# Editing a minibinder against a Bdellovibrionales diguanylate cyclase

The target was a diguanylate cyclase from Bdellovibrionales, possibly just one domain of it. Its binding site spanned helices and loops, with a hydrophobic patch bordered by charged side chains.

Target sequence: MEQEPKRILIVEDDPNSREVLVESLNRPEYAIQAASDAEEAYAKVKAWQPHLVVTDHDMPEVSGLELLKNLRQNQIYTTVIFVSGRTDSKTVAEVLRSGADDFVRKPFRLDELQARVEVALRHNEAHRELFEANSKLQELVDRDYLTGLYNMRSIYEKIEYELKRCIRTDEQMACVMLDMDHFKTVNDDNDHLFGSFVLKEVGRLITENIRDVDFAARYGGDEFLVVLSSTTDEGVVTFCERVRALIEAHEFRDGDNFIQLTVSLGYSMSGQIKEPDARTLVRTADHALYEAKNAGRNRIAKAD

Starting minibinder, 67 residues: PKYNLTKGEQEEYAEKLNEAVQLFFKLRIEAKKIFGPLPPEIEEFFTNMKKLLKQAMKINREIEESN

Modelled complex:
Amino acid sequence: MEQEPKRILIVEDDPNSREVLVESLNRPEYAIQAASDAEEAYAKVKAWQPHLVVTDHDMPEVSGLELLKNLRQNQIYTTVIFVSGRTDSKTVAEVLRSGADDFVRKPFRLDELQARVEVALRHNEAHRELFEANSKLQELVDRDYLTGLYNMRSIYEKIEYELKRCIRTDEQMACVMLDMDHFKTVNDDNDHLFGSFVLKEVGRLITENIRDVDFAARYGGDEFLVVLSSTTDEGVVTFCERVRALIEAHEFRDGDNFIQLTVSLGYSMSGQIKEPDARTLVRTADHALYEAKNAGRNRIAKAD
Amino acid sequence: PKYNLTKGEQEEYAEKLNEAVQLFFKLRIEAKKIFGPLPPEIEEFFTNMKKLLKQAMKINREIEESN
Repeated sequence: MEQEPKRILIVEDDPNSREVLVESLNRPEYAIQAASDAEEAYAKVKAWQPHLVVTDHDMPEVSGLELLKNLRQNQIYTTVIFVSGRTDSKTVAEVLRSGADDFVRKPFRLDELQARVEVALRHNEAHRELFEANSKLQELVDRDYLTGLYNMRSIYEKIEYELKRCIRTDEQMACVMLDMDHFKTVNDDNDHLFGSFVLKEVGRLITENIRDVDFAARYGGDEFLVVLSSTTDEGVVTFCERVRALIEAHEFRDGDNFIQLTVSLGYSMSGQIKEPDARTLVRTADHALYEAKNAGRNRIAKAD
Repeated sequence: PKYNLTKGEQEEYAEKLNEAVQLFFKLRIEAKKIFGPLPPEIEEFFTNMKKLLKQAMKINREIEESN
């Protein structure tokens, strides 16, 4: 498949040197942008996300080392080469120890610069591939493979993170515990593959009915947990009733196998709990779910 | 083919271009040491040298593409 060009940002305050550098790297496999100072460079890094930054060490107001420090705060790795006429060994060592990937001395040969850029871009590709692989592995650890929802372990960490955010912004969040009514009977009366199909369908219906800021987990065999961010009691009730009605009306059909079923829901609000934490929030929602089941199922309950 | 060059001639052109880029930076560094801020006529010299280098680099890429 065709590769997109590698993005290179050249940061050089001297206009003639900058244009020579840009032309030195003018090849079809590269996309080149230039900046005359660190402020312009940082703006372009944010907007354009270069794979490689080629920068002078000494620049007015903000040094190349300060630019490097800012780049190392980014989640995506940007490779950095310094190009400088300052050649003392202490300066070179300081630059490399500060996290630069390479240092090229002026004056340099054209073929030298081109070769070092090629090496730097190969390293950048390797870093990005490792980051992507780690992200995919983390999803396998965090997700229920059947439904694609979060698993029970990972949902607690996400609730804690969101709870801290909501407290900081003086907002509320909700936990909704959902349990499929009489699912054991459905599973016992049909083969286990059909039960798995039903779980996948419930997971899909939940996913299609939450906002991007919300998240959901398969909490147990037939239990689901939904986290509603920045919401109100009215918003939670509206969501719960929408999902309850959708599941009640849904035809769970896989070939000749067909059922209808209902769900019971219990919810808790962060604002109703003194010093809330994830475990208390979830336990309170679970107690509300128990009350919904005792009241006759196929309904919503709020924790006292 | 845009240029009638042997492989050896193509390599010699590329080598001289490598040296020319190096010379540009060497001269600019030394001029800034001697003059500090460059006088306008010296800065114009480097502007013209840059223009010639850019053209020479374009020619070299055309030579490489022909092979």

Target V20, P107, F108 and L110 offered nonpolar surface, while target D14, E19, E23, R27, R109 and D111 supplied charge. The binder lay against this site with two helices. All structures and binding effects below are model predictions, and experiments might show otherwise.

Each mutant was made from and compared with the reference, meaning the best design so far, initially the starting sequence.

## 1. N18W

N18W, in helix 1, was predicted to be very harmful and was dropped. Binder N18 had rested against target R109 and hydrogen-bonded to the backbone and side chain of target D111. The mutant could not be placed reliably, probably because a bulky indole cannot reproduce that close polar fit.

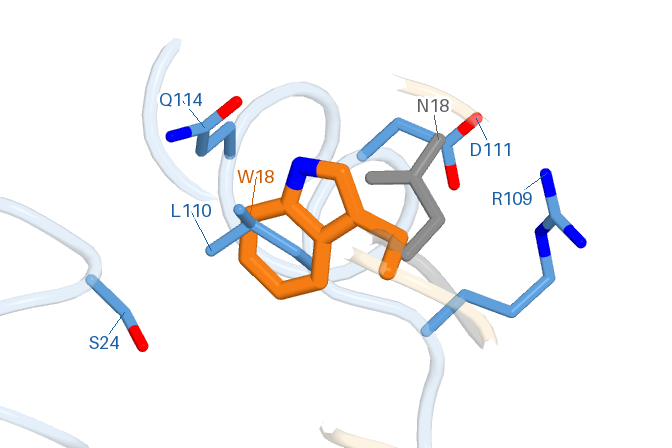
N18W overlaid on the reference pose, with the old side chain gray, the new one orange, and target residues, including R109 and D111, blue. The close-ups each come from a single predicted structure, whose polar contacts are dashed; the text follows the consensus of the predictions, so the two can differ.

## 2. F46L and K50E

Together, F46L and K50E in helix 2 were computed to be strongly unfavorable. Binder F46 had only grazed target N16, whereas binder K50 had hydrogen-bonded to it and formed a salt bridge with target E19. No convincing complex emerged, and neither edit was kept. Repulsion from target E19 is plausible, though losing the phenylalanine may also have mattered.

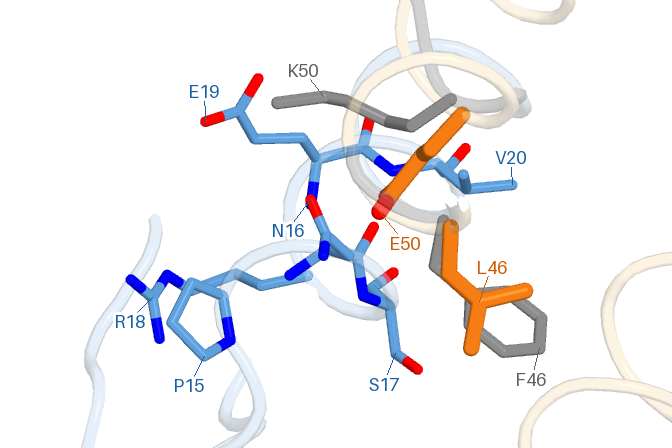
K50E and F46L overlaid on the reference pose near target N16, E19 and V20.

## 3. Q22E and K50A

Q22E with K50A was predicted to be harmless but no improvement, so the reference stayed. In helix 1, E22 retained the glutamine's packing against target P107 and F108, though not R109. Binder A50 lost the lysine's polar bonds and only brushed target N16 and V20. The salt bridge from position 50 therefore seemed dispensable, at least in this pairing.

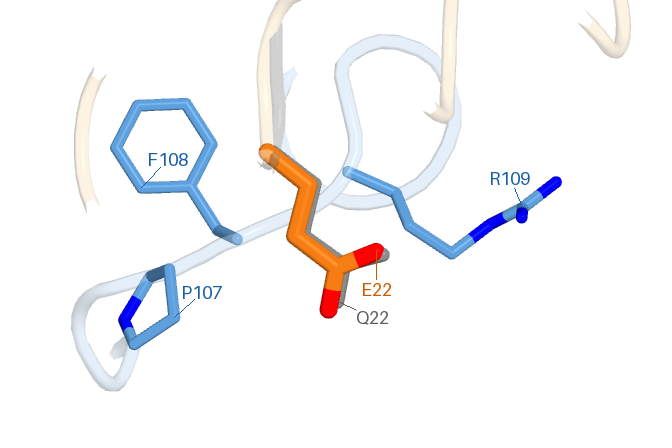
Q22E beside target P107, F108 and R109.

## 4. M57N

The helix 2 edit M57N was computed to be highly unfavorable and was discarded. Methionine had lain across target E23, S24 and L110, and with asparagine the binder's position became uncertain. A short, polar amide probably could not replace the flexible, nonpolar reach toward that leucine.

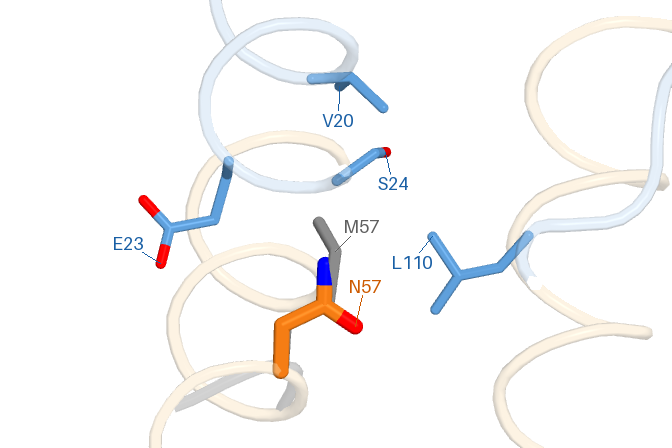
M57N overlaid on the reference pose among target V20, E23, S24 and L110.

## 5. E15Q and R28A

Combining E15Q and R28A in helix 1 was computed to be neutral, leaving the reference unchanged. Binder E15 had formed a salt bridge with target R109, and binder R28 with target D14. Neither replacement held a lasting contact. Elsewhere, binder F24 gained packing against target S17, while binder K32 and K50 lost polar bonds to target D14 and N16, respectively. These links may have contributed little, or gains and losses may have canceled.

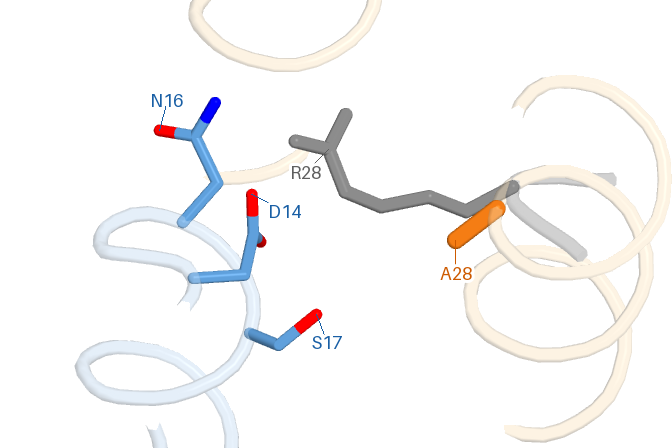
R28A near target D14, N16 and S17.

## 6. R28H

R28H was predicted to be helpful, and this mutant became the reference. Histidine still sat against target D14, with a hydrogen bond replacing the arginine's salt bridge. The shifts at binder F24, K32 and K50 seen in mutant 5 recurred, and binder E43 lost its hydrogen bond to target N16. Since similar shifts had accompanied alanine without a net gain, the compact ring's fit against the aspartate may explain the benefit.

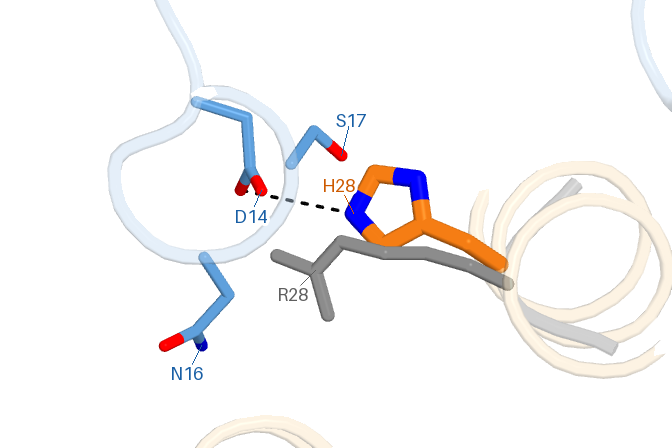
R28H near target D14, N16 and S17.

## 7. K58Y

K58Y, in helix 2, was predicted to be very harmful and was not retained. The lysine had made only glancing contact with target E23, yet the mutant had no dependable binding arrangement. The contacts did not explain so large an effect.

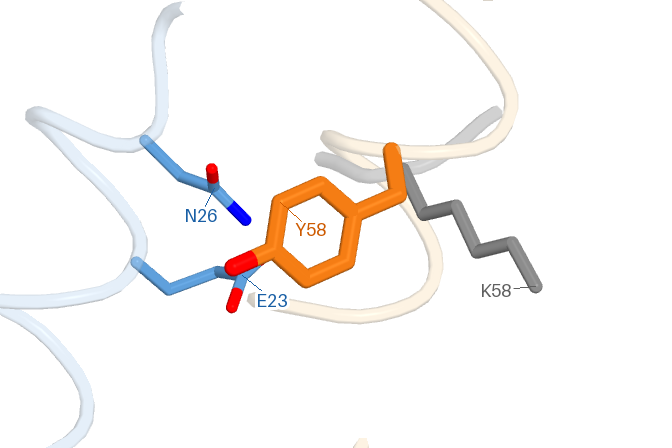
K58Y overlaid on the reference pose near target E23 and N26.

## 8. K26M

In helix 1, K26M was computed to be strongly unfavorable, so lysine stayed. It had leaned against target P107, and the methionine version could not be positioned with confidence. Methionine can also pack against proline, so that contact alone did not account for the loss.

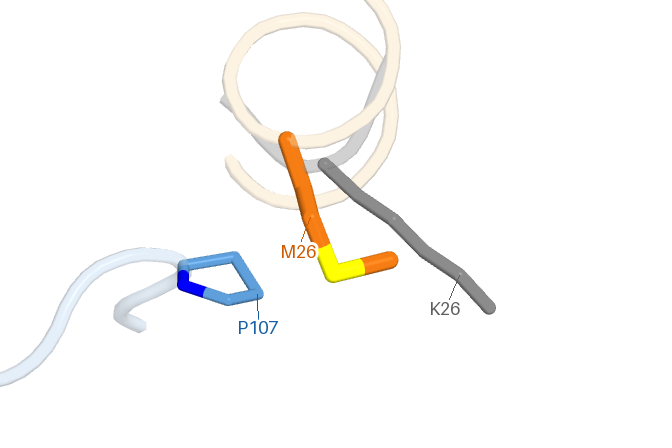
K26M overlaid on the reference pose beside target P107.

## 9. Q22D and R61N

The pair Q22D and R61N was predicted to be severely harmful and was set aside. Binder Q22 had lined the target's P107–R109 loop. In helix 2, R61 had made a salt bridge with target E23 and hydrogen bonds to the backbone of target E23 and N26. The mutant gave no reliable complex. Both shorter side chains may have fallen out of reach, but their effects could not be separated.

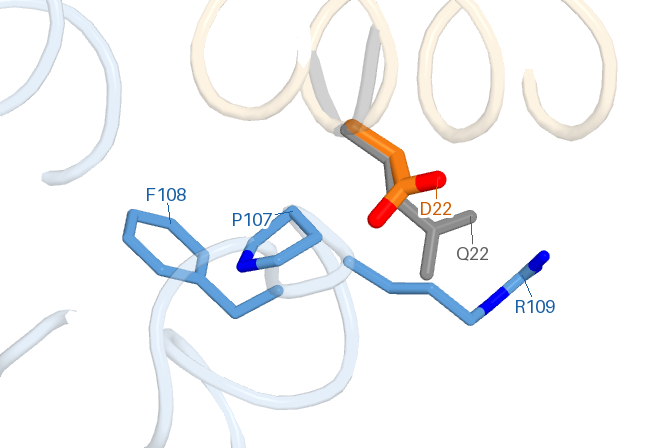
Q22D with target P107, F108 and R109.

## 10. F24I

F24I was computed to be highly unfavorable and was rejected. This helix 1 ring had covered target N16, S17 and V20, and without it the binder's placement was unclear. Branched isoleucine probably lacked the reach and flat face to cover the same stretch.

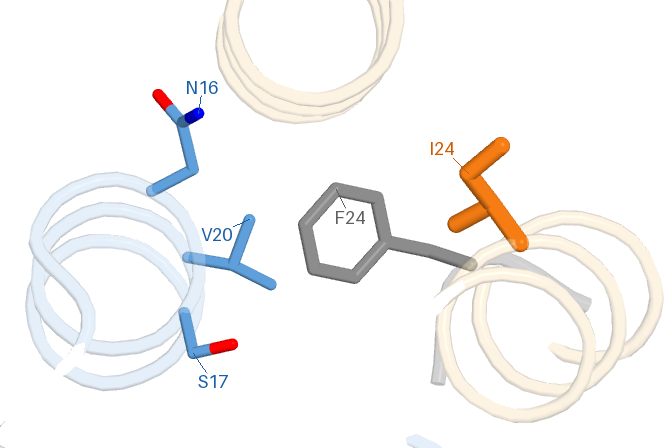
F24I overlaid on the reference pose against target N16, S17 and V20.

## 11. L17H and I29V

Made together in helix 1, L17H and I29V were predicted to be very harmful, and neither went forward. Binder L17 had touched target L110, and binder I29 had rested on target K106. No trustworthy arrangement remained. Either added polarity beside the target leucine or shorter reach toward the lysine could have been responsible.

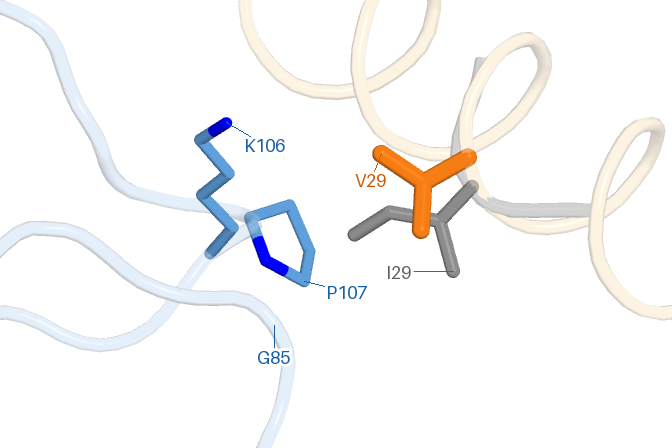
I29V overlaid on the reference pose near target G85, K106 and P107.

## 12. T47E

T47E, in helix 2, was predicted to be harmless, without displacing the reference. Threonine's hydrogen bond to target N16 gave way to a faint contact, and binder R61 lost its bond to the backbone of target N26. Neither bond appeared essential.

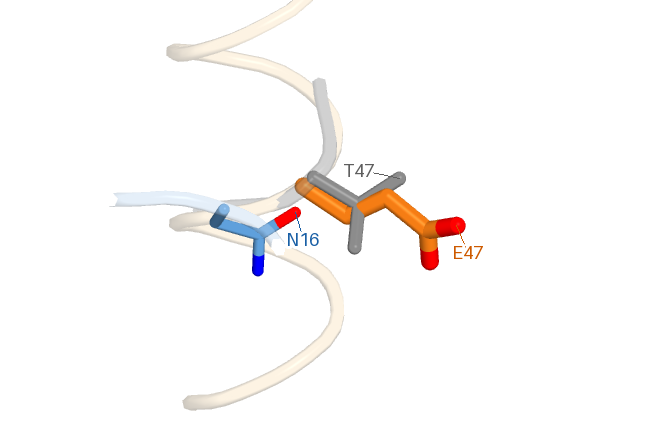
T47E beside target N16.

## 13. Q55I and E65A

Q55I with E65A was computed to be strongly favorable, and both edits joined R28H in the reference. Neither helix 2 position held a persistent target contact before or after, so contacts did not explain the gain. An effect on the binder's own fold is possible, but neither edit can be credited alone.

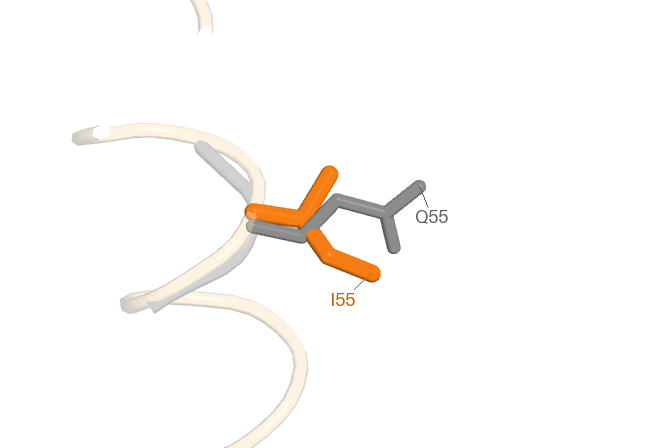
Q55I, with no target residue close enough to be drawn.

## 14. K26W and M57H

Pairing K26W with M57H was predicted to be severely harmful, and the reference stood. Binder K26 had met target P107, while binder M57 had spanned target E23, S24 and L110. The mutant lacked a well-defined binding mode. Both positions had already rejected other replacements, so either new ring might have been a poor fit.

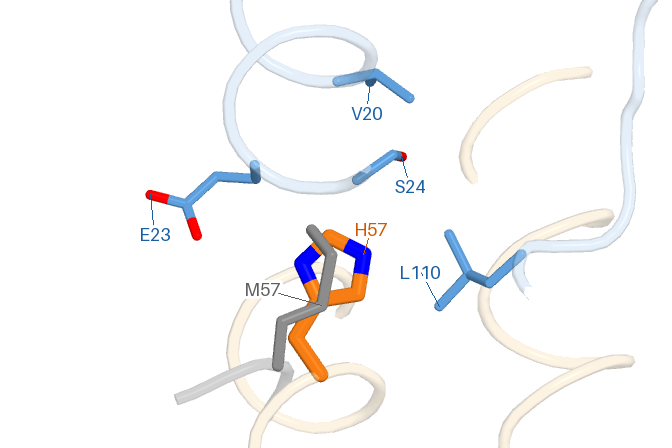
M57H with target V20, E23, S24 and L110.

## 15. F24Y and N48A

F24Y and N48A were together computed to be favorable and entered the reference. Tyrosine preserved the ring's packing against target N16, S17 and V20 and added hydrogen bonds to that serine's backbone and side chain. Binder position 48, in helix 2, had no stable target contact in either form. The new hydroxyl is an appealing explanation, although alanine's preference for helices could also have contributed.

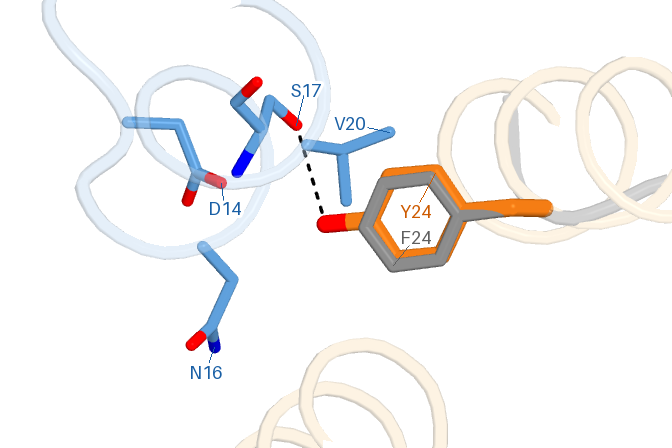
F24Y among target D14, N16, S17 and V20.

## 16. E15F

E15F was predicted to be very harmful and was left out. Binder E15 had paired with target R109 while lying near the like-charged target D111. The mutant could not be confidently placed. Because glutamine had been tolerated here in mutant 5, the bulky, nonpolar ring seemed a likelier cause than the missing salt bridge.

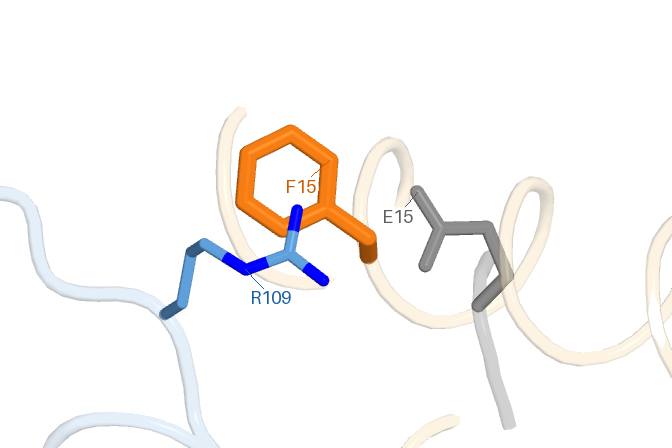
E15F overlaid on the reference pose beside target R109.

## What this target wants from a binder

The best design was mutant 15, carrying F24Y, R28H, N48A, Q55I and E65A. It was computed to be far more favorable than the start, with a confidently predicted interface.

Final sequence: PKYNLTKGEQEEYAEKLNEAVQLYFKLHIEAKKIFGPLPPEIEEFFTAMKKLLKIAMKINREIEASN

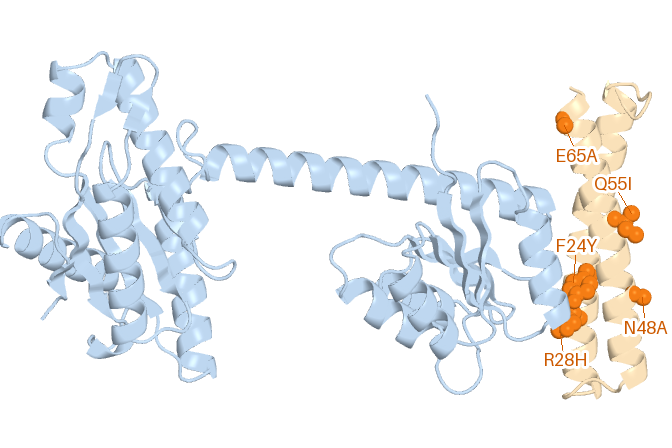
The final complex, with the target pale blue, the binder pale orange and side chains that differ from the start as orange spheres.

On binder helix 1, the predictions favored a small amide at 18 for target D111, histidine at 28 for target D14, and an aromatic ring at 24, where tyrosine could also bond to target S17. Binder L17 and V21 covered target L110, while binder Q22, F25, K26 and I29 lined the target's K106–R109 loop, although binder V21 and F25 were never varied.

On helix 2, the favored design kept a long, nonpolar methionine at 57 and faced target E19 and E23 with the positive K50, K54 and R61. It also carried I55 and A65, a pair predicted to help without steady target contact.

The predictions argued against bulky rings at binder positions 15, 18 and 58, isoleucine at 24, methionine at 26 and a short polar residue at 57. Negative charge at 50 and shorter side chains at 22 and 61 were suspect, though tried only in pairs. Overall, the predictions tolerated losing several polar bonds and favored preserving the side chains fitted closely against the target.